Interviewer: The target is the nitrite reductase small subunit NirD from Alteromonadales.

Target sequence: MTTLAYADEQLSTATQSQRWVDICRQDQLIEDTGVAALLENGKQVAIFQLALKAQQIYAVSNFDPIGQANVLYRGIVGCVNSEPVVASPLFKQPFSLIDGRCVTDESISISVYPTRINDGKVQLLISD

Starting minibinder sequence: MKLTEEQLQEILDRVDEELEDEGYDLSDYDEDNVTISDEFEDNSVPLLSLEISDDLFVDVFPARIIKGGKVKLEFFMTIQDENKHILKEINLNQ

Co-folded model of the target and the binder:
Amino acid sequence: MTTLAYADEQLSTATQSQRWVDICRQDQLIEDTGVAALLENGKQVAIFQLALKAQQIYAVSNFDPIGQANVLYRGIVGCVNSEPVVASPLFKQPFSLIDGRCVTDESISISVYPTRINDGKVQLLISD
Amino acid sequence: MKLTEEQLQEILDRVDEELEDEGYDLSDYDEDNVTISDEFEDNSVPLLSLEISDDLFVDVFPARIIKGGKVKLEFFMTIQDENKHILKEINLNQ
């Protein structure tokens, strides 16, 4: 923590801090069906709640870098070797919901956002 | 979830507007080439699918968009070629 927190503060002269942002209520999510969120910083995030992972919530970039479109919220969720993934609806490439790497081509990755539940609300950890 | 007839007509009107604004030739367009789904709780099923020509397709998908702590239902139109390459994506609720 000390090294990462210190580095973040030294690199962030214009408030590159991280903060937890309320997104929606947990009961507004639909199991295994993604929702999209448009963040204040202009980024689109795809949010999933997975039945196979005890209703754990995951958040990743909505942009599919292979298909070049904001479509991952329509992706098919599942697991590869117990790792949760979302497969793009365009070309079916699976992206890890844990670290964002494309499972079949690890030179490609998408952003992942930490999630938590706070008082019934879904929060994402966002960098300014 | 089911749209009202009025809501569906508004979507169809916006699709027509956007196709005209993009300059697509609608001379071969036939309203019988429109497929409409009543069951769009699944994000993988388009609400509306339209074949404009052999190499030009339009889908409308529902999107649950979160802003200000609320989930809103918005509709995105994609214009695609025959290989599913997205040529354009338009938010119909703007």
């Amino acid at each position: 923590m000390t090294t990462l927190a210190y580095a973040d503060e030294q690199l962030s002269t214009a408030t590159q801090s991280q903060r937890w942002v309320d997104i929606c209520r947990q009961d507004q999510l639909i199991e295994d069906t993604g929702v999209a969120a448009l963040l204040e910083n202009g980024k689109q995030v795809a949010i999933f709640q997975l039945a196979l992972k005890a209703q754990q919530i995951y958040a990743v970039s909505n942009f599919d870098p292979i298909g070049q479109a904001n479509v991952l919220y329509r992706g098919i969720v599942g697991c590869v070797n117990s790792e949760p993934v979302v497969a793009s609806p365009l070309f079916k490439q699976p992206f890890s919901l844990i670290d964002g790497r494309c499972v079949t081509d690890e030179s490609i990755s998408i952003s992942v956002y930490p999630t938590r539940i706070n008082d019934g609300k879904v929060q994402l950890l966002i960098s300014d | 979830m089911k749209l009202t007839e009025e809501q569906l007509q508004e979507i169809l009107d916006r699709v027509d507007e956007e196709l005209e604004d993009e300059g697509y030739d609608l001379s071969d367009y036939d309203e019988d080439n429109v497929t409409i789904s009543d069951e769009f709780e699944d994000n993988s099923v388009p609400l509306l699918s339209l074949e404009i020509s052999d190499d030009l397709f339009v889908d409308v998908f529902p999107a649950r968009i979160i802003k200000g702590g609320k989930v809103k239902l918005e509709f995105f139109m994609t214009i695609q070629d025959e290989n599913k390459h997205i040529l354009k994506e338009i938010n119909l609720n703007q």

Designer: All structures and effects here are computed predictions, untested by experiment.

Interviewer: The first trial combines F61E and I66V in the binder's third strand with V71N in its fourth. What happens?

Designer: Together they are expected to reduce affinity. In the starting binder, Phe61 rests against target Arg74, Val71 meets target Gln28, and Ile66 sits among target Ile23, Cys24, Val35 and Ala37. The variant cannot be placed reliably on NirD. Losing nonpolar surface may hurt, but no single change can be blamed. The start remains the working design.

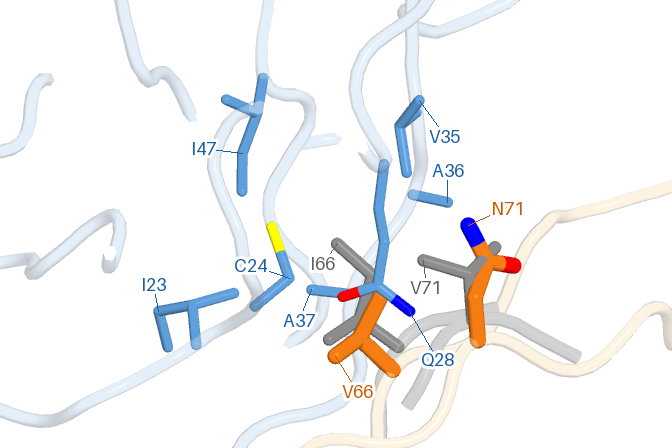
I66V and V71N near target Ile23, Cys24, Gln28 and Ala37, with old side chains gray, new ones orange and target residues blue. Here and below, any dashes link polar atoms that lie close in one sampled model; only those that persist from model to model count as bonds in the text.

Interviewer: What about R64M, in the third strand?

Designer: It is expected to reduce affinity, so it is dropped. Binder Arg64 lies against target Ile30 and Val35 and forms a backbone hydrogen bond with target Ala36. Methionine could in principle do the same, yet no dependable binding arrangement emerges, suggesting that arginine's charged, hydrogen-bonding tip matters.

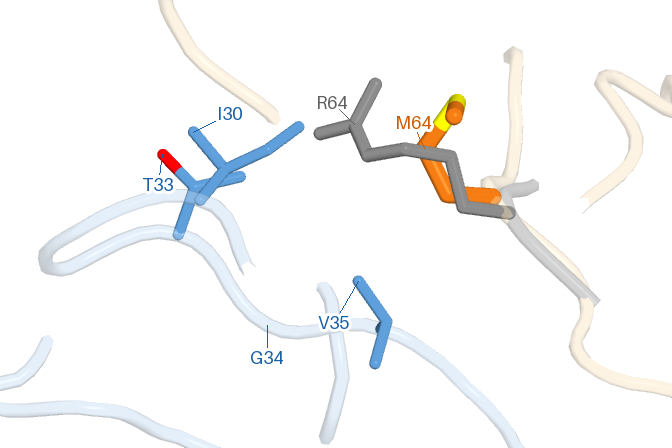
R64M beside target Ile30, Thr33, Gly34 and Val35.

Interviewer: How does T78Y, in the fourth strand, fare?

Designer: This change is expected to enhance affinity greatly, and it enters the working design. Binder Thr78 has no lasting contact, whereas tyrosine hydrogen-bonds to the backbone of target Asn70 and leans on target Val71. Its long ring probably carries a hydroxyl across a gap that threonine cannot span. Elsewhere, binder His85 gains contact with target Phe91, and binder Glu89 gains a hydrogen bond to target Asn70.

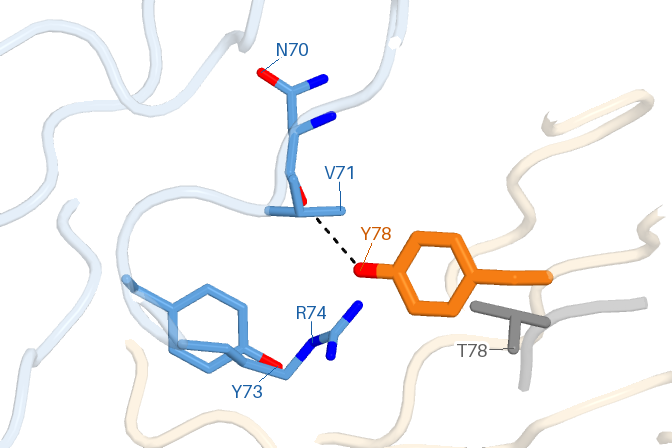
T78Y with target Asn70, Val71, Tyr73 and Arg74.

Interviewer: And I65L in the third strand, with G69M and I86M in loops?

Designer: The combination is expected to reduce affinity and is not kept. Leu65 extends that binder position's reach from target Ala36 to Ala37 and Leu38. Binder Met69 lies against target Asp22, Ile23, Cys24 and Lys121, where glycine only grazes the surface. But binder Met86 gives up isoleucine's contacts with target Ala69 and Leu90, and binder His85 leaves target Phe91. Although binder Leu87 picks up Leu90, the losses in this loop may outweigh the gains.

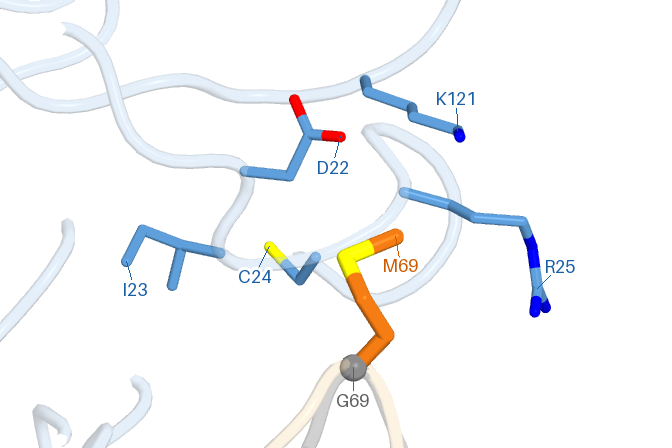
G69M with target Asp22, Ile23, Cys24 and Lys121.

Interviewer: What does I65F do alone?

Designer: It is expected to enhance affinity. Binder Ile65 touches only target Ala36, while phenylalanine also reaches target Leu38 and Gln44. The broad ring probably buries more surface beside the paired strands. Phe65 joins Tyr78 in the working design.

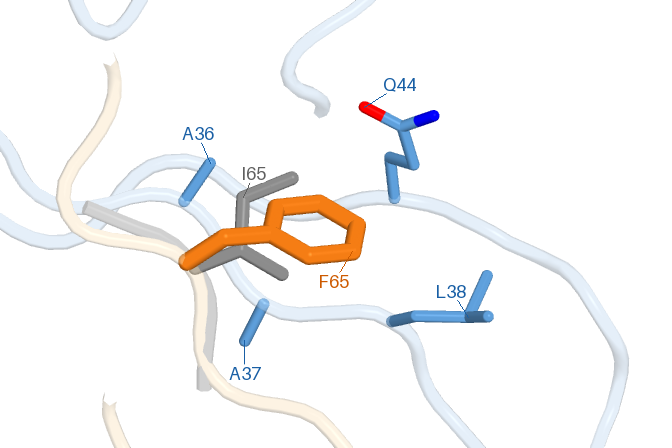
I65F alongside target Ala36, Ala37, Leu38 and Gln44.

Interviewer: Suppose P62V and A63S, both in the third strand, come with Y78H?

Designer: That set is expected to reduce affinity sharply and is discarded. Binder Ser63 keeps alanine's contact with target Tyr73 and adds a hydrogen bond, but Val62 loses the one proline's backbone makes to that tyrosine. Binder His78 bonds to target Arg74 in place of tyrosine's contacts with target Asn70 and Val71. Binder Glu89 also loses its bonds to Asn70, and binder Ile86 leaves target Ala69. The new bonds seem poor compensation, though each change's share is unclear.

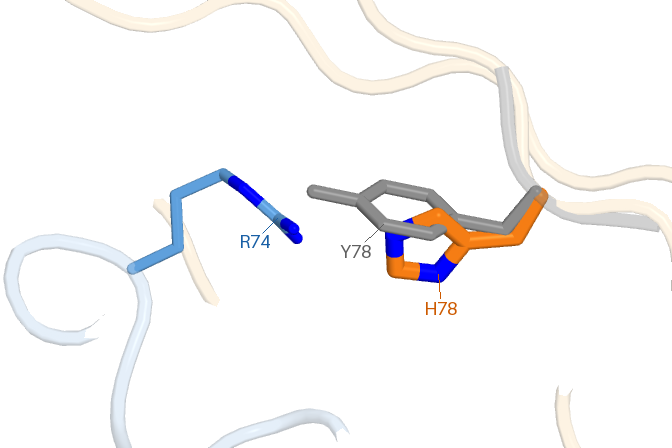
Y78H near target Arg74, with the old binder superimposed on the new pose.

Interviewer: What follows from F61Y?

Designer: Predicted affinity is about the same, so the binder keeps Phe61. Either ring rests against target Arg74, and tyrosine adds a hydrogen bond to it. That bond may do little more than replace bonds to water.

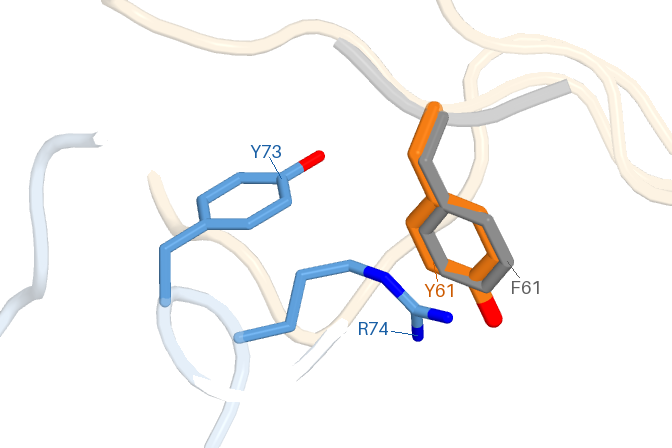
F61Y beside target Tyr73 and Arg74.

Interviewer: And P62L?

Designer: Leucine here is expected to reduce affinity greatly. Binder Pro62 hydrogen-bonds through its backbone to target Tyr73, and the variant has no trustworthy placement. Proline restricts backbone rotation, so it may hold this stretch in a shape that suits the target. It stays.

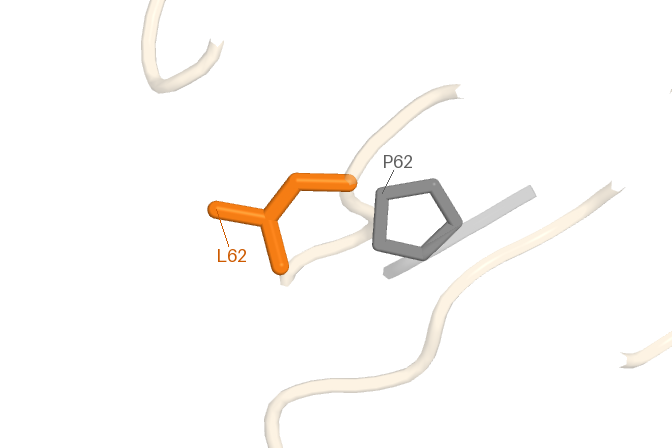
P62L, with no target residue near enough to draw.

Interviewer: What happens with I86M by itself?

Designer: It is expected to reduce affinity substantially, so Ile86 is retained. This binder loop residue nestles against target Ala69 and Leu90, and with methionine the complex becomes uncertain. A compact, branched side chain may fit that nonpolar patch better than a long, flexible one, which agrees with Met86 losing contact in the earlier combination.

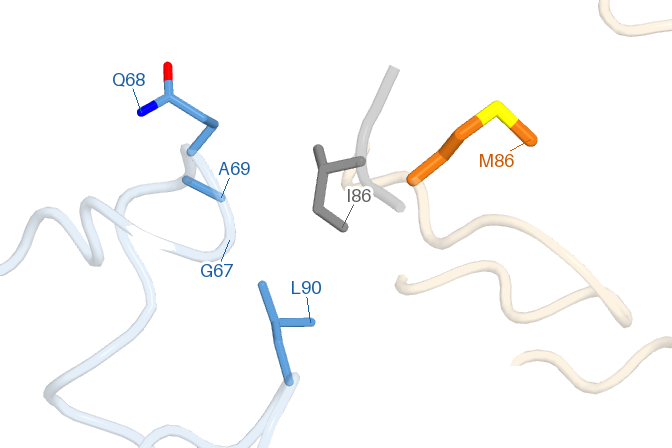
I86M with target Gly67, Gln68, Ala69 and Leu90.

Interviewer: How about R64V?

Designer: This is expected to reduce affinity steeply and is set aside. Binder Arg64 meets target Ile30, Val35 and the Ala36 backbone, but the valine variant's contacts cannot be assigned with confidence. Valine generally suits strands, so taken with the methionine result, this suggests that the site needs both length and a polar tip.

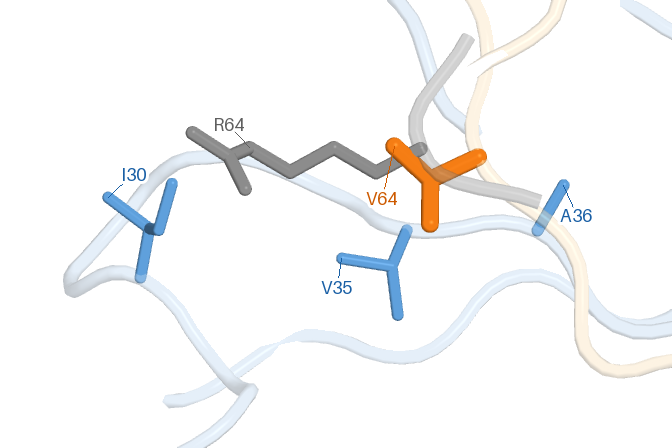
R64V near target Ile30, Val35 and Ala36, with the variant superimposed on the earlier design's pose.

Interviewer: What does the loop change H85V do?

Designer: It is expected to reduce affinity by a wide margin. Binder His85 lies against target Phe91, and with valine there is no convincing bound arrangement. Histidine's flat ring may offer an aromatic contact that a short aliphatic side chain cannot. His85 remains.

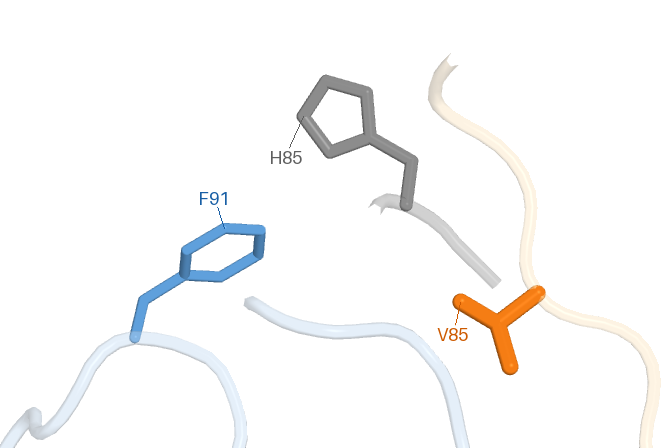
H85V beside target Phe91, with the variant overlaid on the earlier design's pose.

Interviewer: And D38E, in another binder loop?

Designer: Affinity is expected to be essentially unchanged. Neither side chain makes a persistent target contact, and both carry the same charge, so the extra length probably has little to act on. The working design keeps Asp38.

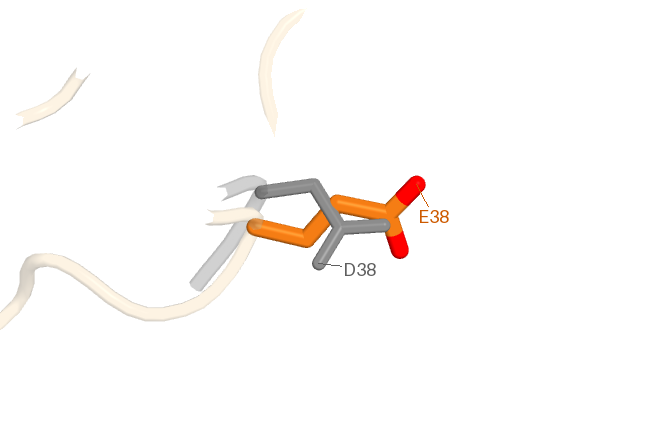
D38E, with no target residue within drawing range.

Interviewer: What comes of the loop change E31D together with I66V and V71M?

Designer: They are expected to enhance affinity, and all are carried forward. Binder position 31 has no stable contact either way. Binder Val66 loses isoleucine's contact with target Cys24 but still meets target Ile23 and Ala37, keeping the backbone bonds to Ala36 and Leu38. At binder position 71, valine touches only target Gln28, while methionine also covers Cys24 and Val35. Binder Asn43 gains contact with target Thr33. Methionine may fill space beside the smaller Val66, though this trial cannot assign the credit.

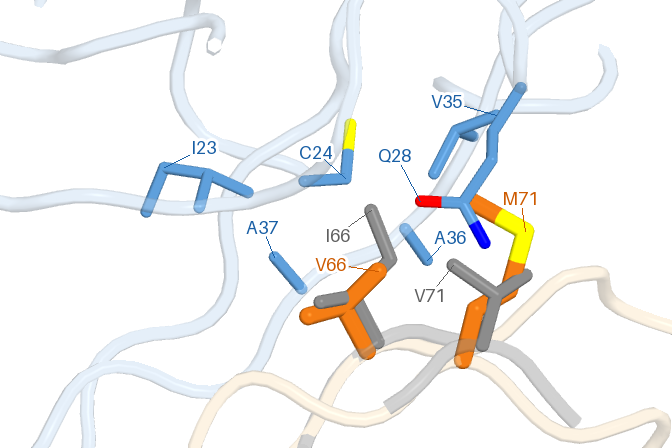
I66V and V71M among target Ile23, Cys24, Gln28, Val35 and Ala37.

Interviewer: How does F61Y fare alongside the loop changes S44N and G68L?

Designer: The group is expected to reduce affinity and is left out. Binder Tyr61 keeps the ring contact with target Arg74. Binder Asn44 only brushes target Arg74 and Ile76, where serine makes no lasting contact, and position 68 stays unengaged. Elsewhere, binder His85 and Ile86 lose target Phe91, Ala69 and Leu90, while binder Leu87 takes up Leu90. That loop shift may be the cost, but the contacts do not show which change causes it.

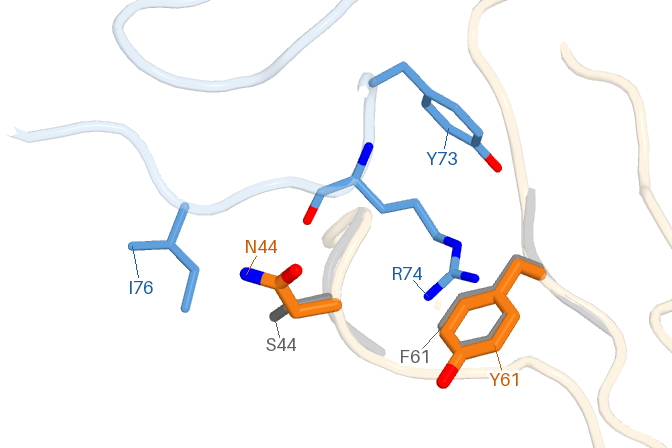
F61Y and S44N with target Tyr73, Arg74 and Ile76.

Interviewer: What if F65I restores the starting residue there?

Designer: The reversal is expected to reduce affinity. Binder Ile65 keeps target Ala36 but gives up Leu38 and Gln44, and binder Asn43 loses target Thr33. This supports the idea that the ring's wider coverage helps, and Phe65 stays.

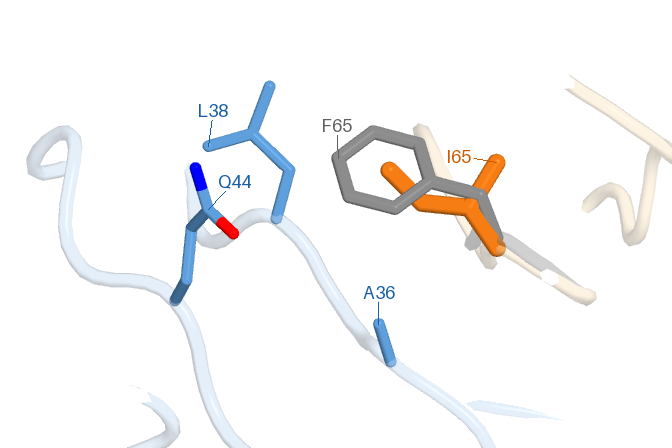
F65I beside target Ala36, Leu38 and Gln44.

Interviewer: And Y78E?

Designer: Glutamate is expected to reduce affinity, so the binder keeps Tyr78. Glu78 forms a salt bridge with target Arg74 but abandons target Asn70 and Val71. Binder Glu89 loses a hydrogen bond to Asn70, and binder Phe65 leaves target Gln44. As in the trial containing His78, engaging Arg74 seems not to replace what tyrosine provides.

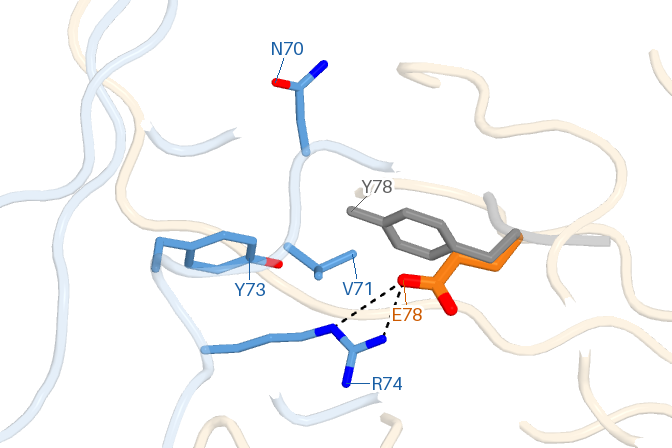
Y78E with target Asn70, Val71, Tyr73 and Arg74.

Interviewer: What about K84G, in a binder loop?

Designer: No appreciable shift in affinity is predicted, and Lys84 is kept. Lysine and glycine both merely skim target Leu90 and Phe91, so this side chain appears to contribute little, unlike its binder neighbors His85 and Ile86.

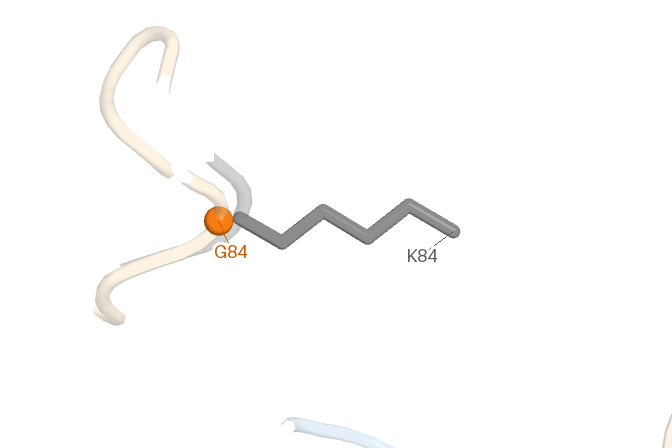
K84G, with no target residue close enough to be shown.

Interviewer: Which design comes out best overall?

Designer: The one carrying E31D, I65F, I66V, V71M and T78Y. Together these changes are expected to enhance affinity greatly over the start, and the interface is predicted with confidence.

Final sequence: MKLTEEQLQEILDRVDEELEDEGYDLSDYDDDNVTISDEFEDNSVPLLSLEISDDLFVDVFPARFVKGGKMKLEFFMYIQDENKHILKEINLNQ

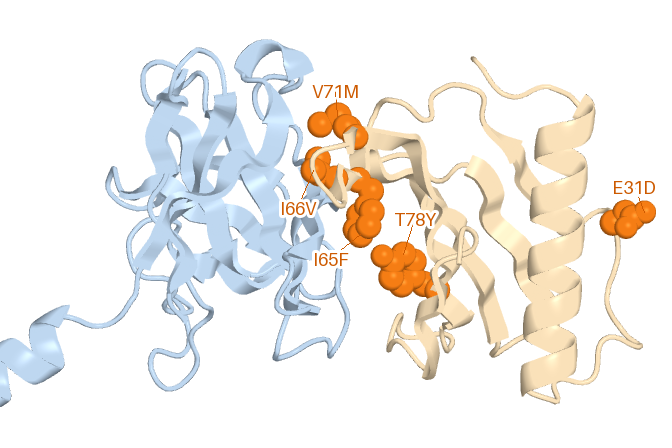
The whole final complex, with the target pale blue, the binder pale orange and side chains that differ from the start as orange spheres.

Interviewer: So what does this target want from a binder?

Designer: The predictions favor a strand whose positions 64 and 66 pair with the backbone of target Ala36 and Leu38. At binder position 64 they prefer arginine, which in the final design lies against target Ile30 and hydrogen-bonds to the backbone of target Gln28. At 65 they prefer phenylalanine's broad ring. Nonpolar Val66 and Met71 cover the patch around target Ile23 and Cys24, though their support comes only from a combined trial.

The clearest predicted gain is binder Tyr78, whose ring and hydroxyl suit target Val71 and Asn70, with binder Glu89 also bonding to Asn70. Around target Tyr73 and Arg74, the favored binder keeps Asn43, Ala63, a rigid Pro62 and either phenylalanine or tyrosine at 61. Its loop offers the His85 ring to target Phe91 and branched Ile86 to target Ala69 and Leu90.

The predictions argue against replacing binder Pro62, Arg64, His85 or Ile86 with the aliphatic side chains tried, and against trading Tyr78 for a bond to target Arg74. They tolerate the changes tried at binder positions 38 and 84, but disfavor added contacts that come at the expense of the His85 and Ile86 loop.